An exposed β-strand poses a mixed chemical problem: its backbone offers hydrogen bonds in a fixed geometry, while its side chains set greasy patches beside charges. This site on the crossover junction endodeoxyribonuclease RusA presented such a surface to a nanobody. Nothing was measured; all structures and outcomes were computational predictions.

Target: MSDYLEIALPYPPSVNHYWRHTKAGTHYISREGKAFRAKVLNICKQFDPFNGAVKIQIYVYYPDNRSRDPDNLQKALFDALTASGLIKDDNNKIIKDYRVVGMDEIRKGGMVVIKIKGLDDA

Starting nanobody: QVQLVESGGGLVQAGGSLRLSCAASGRTDFLIIMGWFRQAPGKEREFVAAIGLLEPGTYYADSVKGRFTISRDNAKNTVYLQMNSLKPEDTAVYYCAASNYHYSGDLAAERFGYWGQGTQVTVSS

This is the structural model for those sequences.
Amino acid sequence: MSDYLEIALPYPPSVNHYWRHTKAGTHYISREGKAFRAKVLNICKQFDPFNGAVKIQIYVYYPDNRSRDPDNLQKALFDALTASGLIKDDNNKIIKDYRVVGMDEIRKGGMVVIKIKGLDDA
Amino acid sequence: QVQLVESGGGLVQAGGSLRLSCAASGRTDFLIIMGWFRQAPGKEREFVAAIGLLEPGTYYADSVKGRFTISRDNAKNTVYLQMNSLKPEDTAVYYCAASNYHYSGDLAAERFGYWGQGTQVTVSS
Repeated sequence: MSDYLEIALPYPPSVNHYWRHTKAGTHYISREGKAFRAKVLNICKQFDPFNGAVKIQIYVYYPDNRSRDPDNLQKALFDALTASGLIKDDNNKIIKDYRVVGMDEIRKGGMVVIKIKGLDDA
Repeated sequence: QVQLVESGGGLVQAGGSLRLSCAASGRTDFLIIMGWFRQAPGKEREFVAAIGLLEPGTYYADSVKGRFTISRDNAKNTVYLQMNSLKPEDTAVYYCAASNYHYSGDLAAERFGYWGQGTQVTVSS
């Protein structure tokens, strides 16, 4: 018996486009990454935060029918969920379990739907 | 900005059928659940049916199961309610509702952020 919060979110930028690197070897969030964080915050600020560990299911609606190598979309997504305050962190103590499902339906611009559930909900 | 427009209401004899439509416009790409509520005069608004985006999960009030069928055309951002074997107690204003989130199993009206203006369904005996 699972009570999930189900949220539609914009398609995340690839991890290679989420971060930029300085010549000094440090990194920072790109303009694309900042825009994605802002959209996720605007959507997720209405929800009570999950205060503990979570389980997350990620359903990916790709933006077109091109063949793609597997993409690490969850890294940008988890960063944005953390930045929004919906989850406390994106490490293994908070995100205990996740799965990623590629959907057959194409959506212009792409989209993800997440199902998220608290695990220490007593 | 999401706008929902219902159509297909009207007057029908008991035992008859109607098909309601709800067309969504605006920023519809993030709508993950759409459905129908109804309100008869002097009564509270009640849930009728809803359809979710993932694994088209359909939800029905007990009073309409087996008689009403909800369906969704994602390409048109439109939801349909096929109402068969109509009874006088189905008389109400039917409202389309939608949300960009869904707490599993929670179909309370306050969980829906977008509403149409309603369409009258009248079932005569």

Numbering is sequential along each chain, and residues are the binder's unless labelled as the target's. Initially, CDR3 paired with the strand at target Tyr4, Glu6 and Ala8, while CDR1 and CDR2 covered neighboring side chains.

## Variant 1: position 53

When Leu53→Phe was modeled, the complex was essentially unaffected. In CDR2, leucine had rested against target Tyr61 and Arg107, whereas phenylalanine found no lasting partner. A new salt bridge from Glu55 to target Lys115 may have offset the loss of Asn100's backbone bond. Leucine stayed.

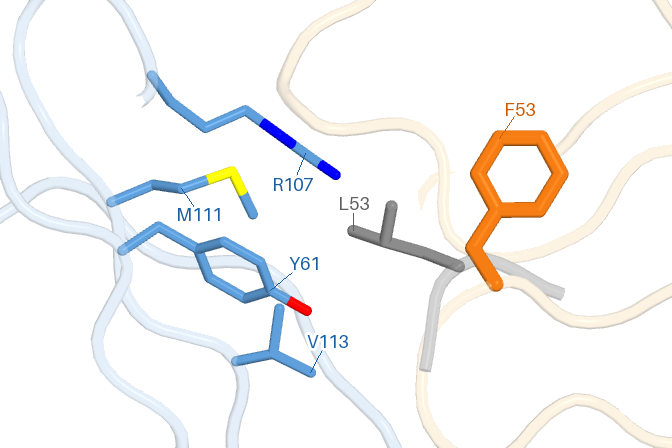
Leu53→Phe near target Tyr61 and Arg107, with the old side chain gray, the new one orange and target residues blue. Only one of the repeated predictions is pictured each time, with dashes for its possible hydrogen bonds; the text follows the consensus of the predictions, so the two can differ.

## Variant 2: position 104

Of the running best and the Ser104→Lys variant, neither was predicted to bind better. This CDR3 position lost its hydrogen bond to target Ser2 but preserved backbone pairing with target Tyr4, which apparently sufficed. Serine stayed.

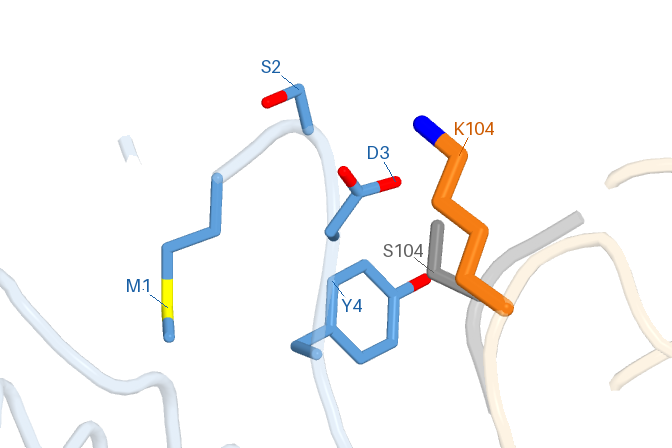
Ser104→Lys beside target Ser2, Asp3 and Tyr4.

## Variant 3: position 30

Phe30→Ile on the binder: predicted binding went down versus the running best. The CDR1 ring had covered target Ala8, Leu9 and Pro10. Isoleucine only grazed that alanine, probably lacking the reach to span the nonpolar patch.

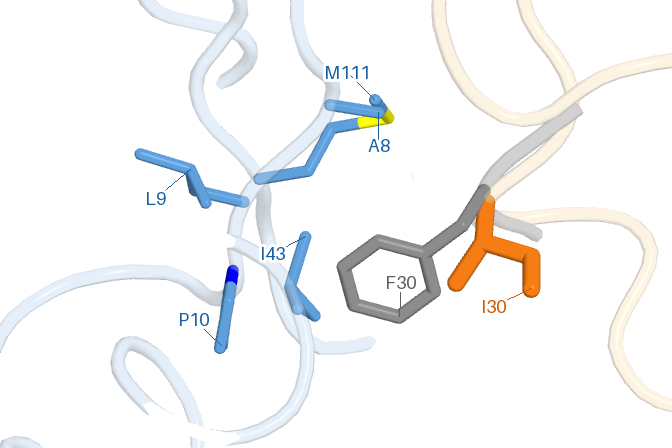
Phe30→Ile beside target Ala8, Leu9 and Pro10.

## Variant 4: position 102

The modeled complex suggested that His102→Tyr tightened binding. Backbone pairing with target Glu6 persisted, and the larger ring now lay against target Tyr4 and Glu6, plausibly burying more of the strand. Ser104 also gained a hydrogen bond to the target's Tyr4 backbone. This became the running best.

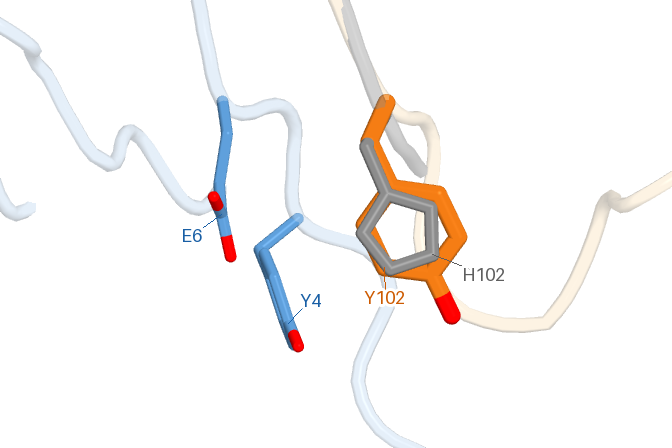
His102→Tyr with target Tyr4 and Glu6.

## Variant 5: positions 32 and 102

When Ile32→Tyr + Tyr102→Ile was modeled, the complex was strongly destabilized. Tyr32 in CDR1 hydrogen-bonded to target Glu6 but left target Ile7 and Ala8, while Ile102 lacked the ring's contact with target Tyr4. Glu55 also approached the like-charged target Glu6. Neither mutation could be blamed alone.

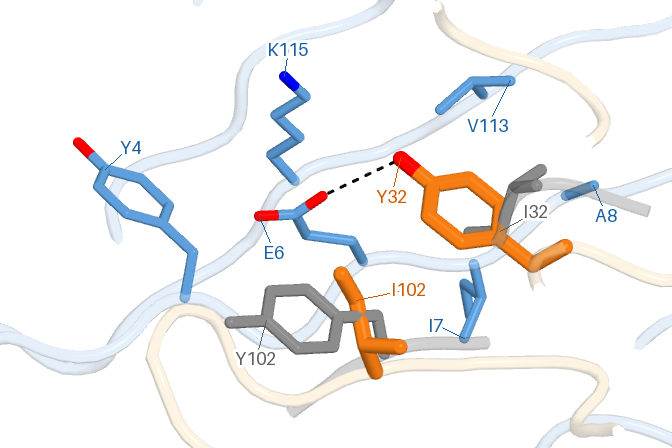
Ile32→Tyr + Tyr102→Ile around target Tyr4, Glu6 and Ala8.

## Variant 6: position 113

Between the running best and the Gly113→Leu variant, the prediction favored neither. This CDR3 position made no persistent target contact with either residue, so glycine stayed.

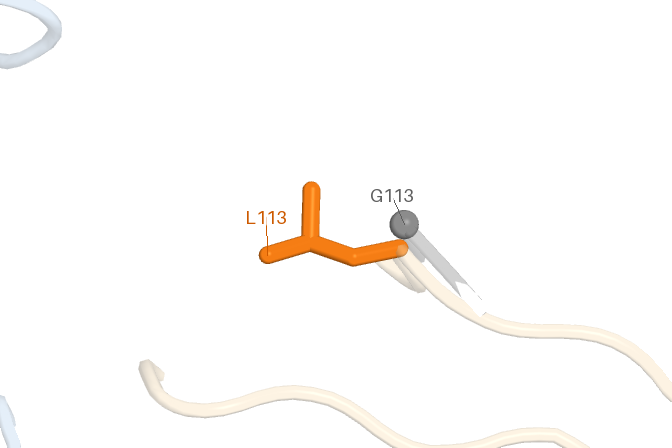
Gly113→Leu, with no target residue close enough to draw.

## Variant 7: positions 103 and 104

Tyr103→Asn + Ser104→Asp on the binder: predicted binding fell sharply. Tyr103 had covered target Leu5 and Phe47, and Ser104 had bonded to target Tyr4. The variant could not be placed reliably, so lost hydrophobic cover was only a possible explanation.

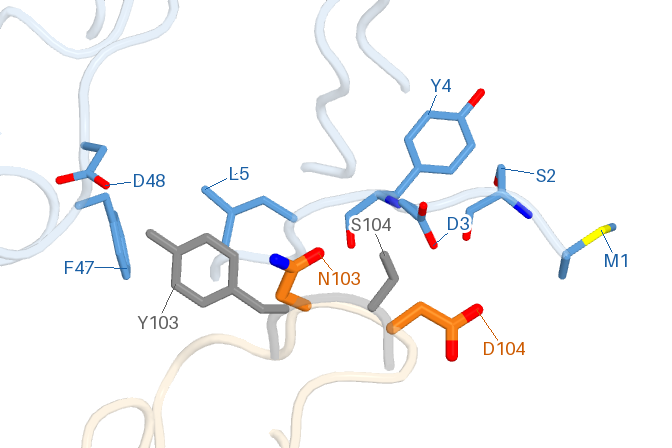
Tyr103→Asn + Ser104→Asp near target Tyr4, Leu5 and Phe47.

## Variant 8: positions 55 and 104

Modeling suggested that Glu55→Tyr + Ser104→Phe greatly loosened binding. The mutations removed the charge that paired with target Lys115 and the hydroxyl beside target Tyr4. The resulting geometry was too uncertain to interpret.

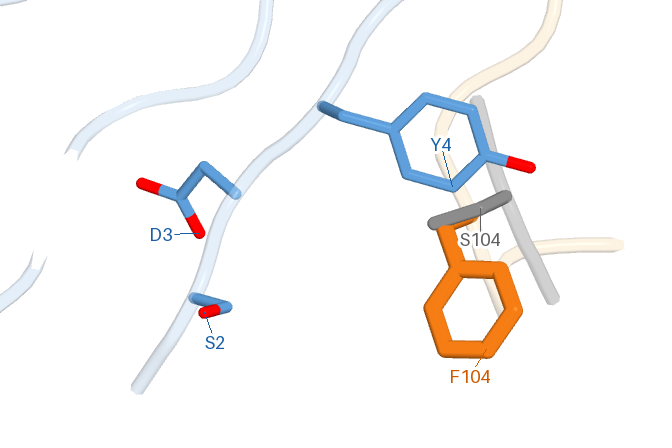
Ser104→Phe near target Ser2, Asp3 and Tyr4.

## Variant 9: positions 29 and 54

When Asp29→Tyr + Leu54→Val was modeled, the complex was about as stable as before. Position 29 still held target Arg107 through a backbone hydrogen bond. Val54 remained against target Tyr59 and Val113, trading target Glu6 for Tyr61. Neither mutation was kept.

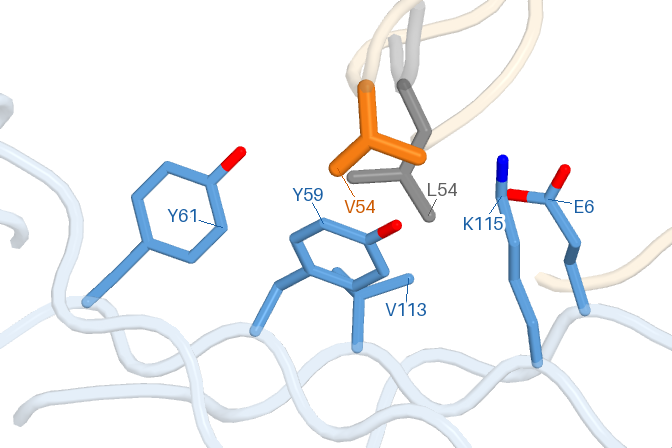
Leu54→Val among target Tyr59, Tyr61 and Val113.

## Variant 10: positions 32 and 100

Of the running best and the Ile32→Val + Asn100→Thr variant, the better predicted binder was the variant. Val32 kept target Ala8 and exchanged target Glu6 and Ile7 for Val113. Thr100 preserved the backbone bond to target Ala8, and its β-branching may have favored an extended strand. Their effects were not separated, and both were carried forward.

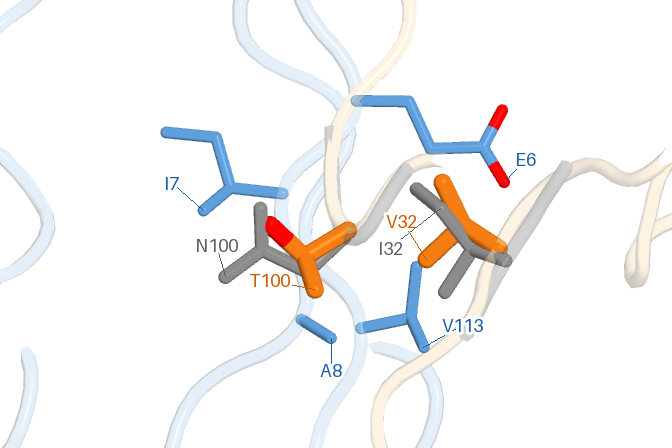
Ile32→Val + Asn100→Thr near target Ala8 and Val113.

## Variant 11: position 104

Ser104→Ile on the binder: predicted binding dropped far below the running best. Backbone pairing with target Tyr4 survived, but serine's additional hydrogen bond disappeared, as did Tyr102's contact with that residue. A branched hydrocarbon seemed to suit this spot poorly.

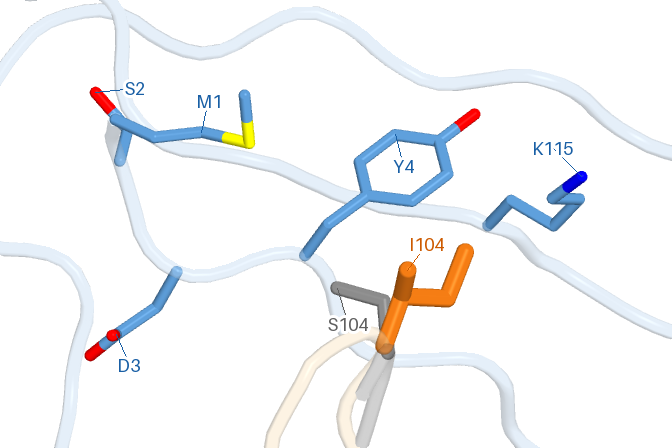
Ser104→Ile beside target Asp3 and Tyr4.

## Variant 12: positions 29 and 30

The modeled complex suggested that Asp29→Glu + Phe30→Ser loosened binding. Glu29 added contact with target Arg107, but Ser30 gave up target Leu9 and Pro10 and merely brushed target Ala8 and Met111. Given Phe30→Ile, the missing ring was the likelier cause.

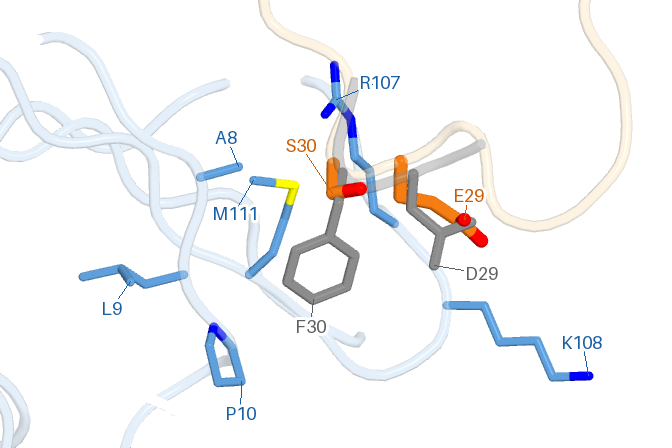
Asp29→Glu + Phe30→Ser near target Ala8, Pro10 and Arg107.

## Variant 13: position 104

When Ser104→Leu was modeled, the complex was severely destabilized. As with isoleucine, serine's extra bond and Tyr102's contact with target Tyr4 both vanished. Lysine may have been tolerated because it is flexible and polar, or because it was tried before those contacts had formed.

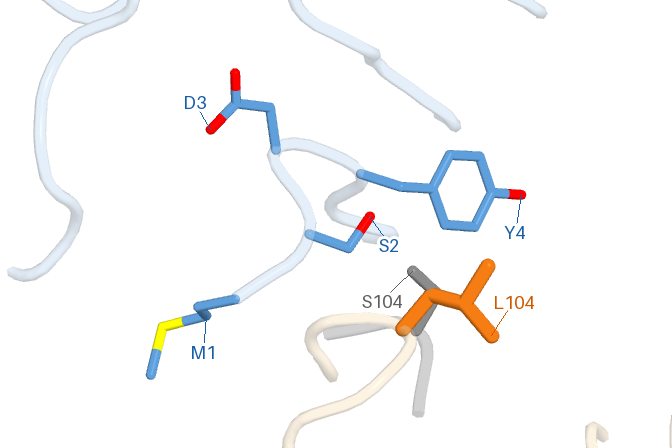
Ser104→Leu beside target Ser2, Asp3 and Tyr4.

## Variant 14: positions 32 and 52

Between the running best and the Val32→Ile + Gly52→Lys variant, the prediction favored the variant. Where glycine had made no lasting contact, Lys52 in CDR2 formed a salt bridge with target Glu6, and Ile32 shifted from target Ala8 and Val113 onto that glutamate. Glu55 also paired with target Lys115.

Lys52 and Glu55 each sat near a like charge too, but attraction plausibly outweighed repulsion. Both mutations were kept, with their individual contributions unresolved.

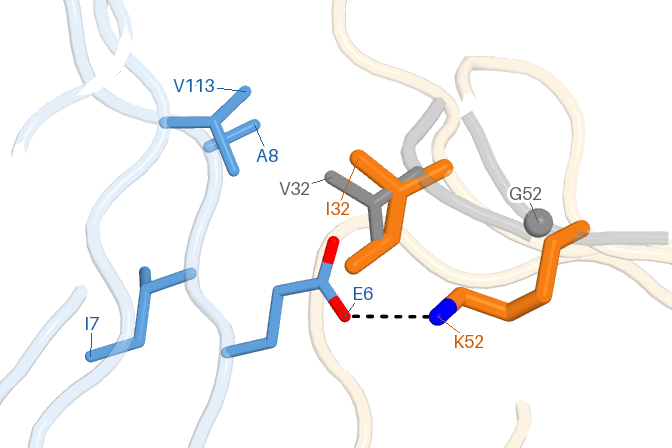
Val32→Ile + Gly52→Lys around target Glu6, Ala8 and Val113.

## Variant 15: position 102

Tyr102→Trp on the binder: predicted binding was flat. In this background, either residue offered only backbone pairing with target Glu6, so the bigger ring added nothing evident. Tyrosine stayed.

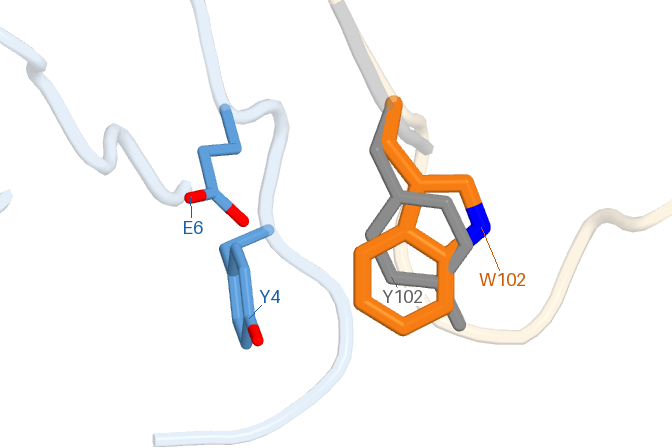
Tyr102→Trp with target Tyr4 and Glu6.

## Variant 16: positions 32 and 103

Modeling suggested that Ile32→Glu + Tyr103→Lys greatly weakened binding. Ile32 had touched target Glu6, and Tyr103 had covered target Ser2, Leu5 and Phe47. An acid beside an acid and a charge on a greasy patch were both plausible liabilities, but no trustworthy arrangement emerged to check them.

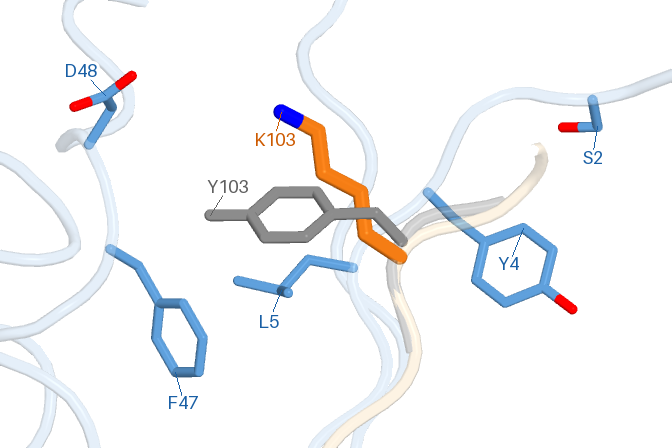
Tyr103→Lys near target Ser2, Leu5 and Phe47.

## Variant 17: position 101

When Tyr101→Glu was modeled, the complex was strongly destabilized. The CDR3 ring had lain across target Leu5 and Phe47, whereas glutamate reached only the latter. Lost nonpolar contact and the cost of stripping water from a carboxylate probably both mattered.

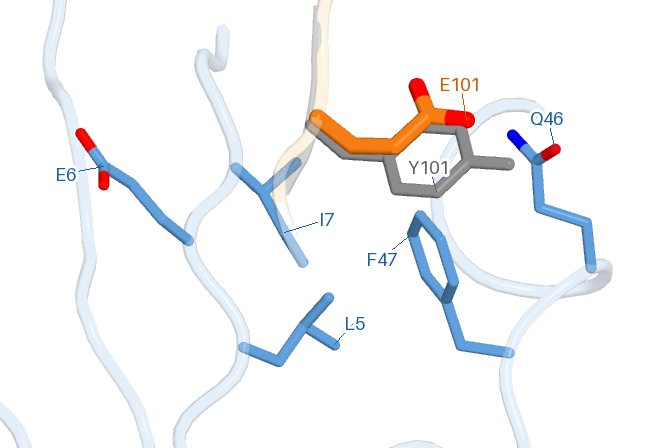
Tyr101→Glu beside target Leu5 and Phe47.

## Variant 18: positions 101 and 104

Of the running best and the Tyr101→Lys + Ser104→Phe variant, the better predicted binder was the running best, by far. The variant's placement was unreliable. Losing either the ring against target Leu5 and Phe47 or the hydroxyl beside target Tyr4 could have been responsible.

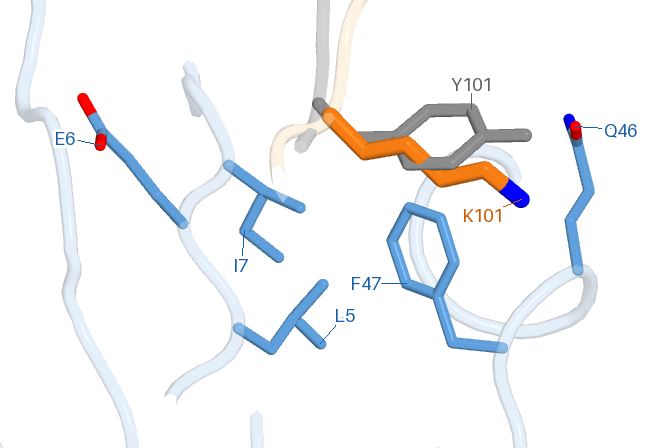
Tyr101→Lys near target Leu5, Gln46 and Phe47.

## The final design

Variant 14 was the overall best, predicted to bind far better than the start, with a confidently modeled interface. It carried Gly52→Lys + Asn100→Thr + His102→Tyr, position 32 having returned to isoleucine.

Final sequence: QVQLVESGGGLVQAGGSLRLSCAASGRTDFLIIMGWFRQAPGKEREFVAAIKLLEPGTYYADSVKGRFTISRDNAKNTVYLQMNSLKPEDTAVYYCAASTYYYSGDLAAERFGYWGQGTQVTVSS

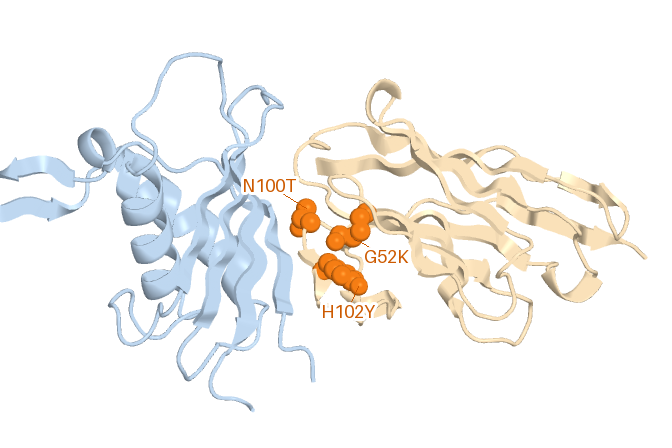
The final complex, with the target pale blue, the binder pale orange and side chains that differ from the start as orange spheres.

## What this target wants

The predictions favored a CDR3 strand pairing through Thr100, Tyr102 and Ser104 with target Ala8, Glu6 and Tyr4. Position 102 suited tyrosine or tryptophan, and nothing tried at 104 improved on serine. Aromatic rings supplied the nonpolar cover: Tyr101 and Tyr103 over target Leu5 and Phe47, and Phe30 over target Ala8 to Pro10. Nearby, the favored design combined an aliphatic residue at 32 with Lys52 and Glu55 opposite target Glu6 and Lys115.

Positions 29, 53, 54 and 113 tolerated some change without predicted gain. The predictions argued against shrinking Phe30, putting an acid at 101 or placing bulky hydrophobic residues at 104. Less certainly, since the evidence came only from paired mutations, they disfavored tyrosine or glutamate at 32, lysine at 101, and asparagine or lysine in place of the ring at 103.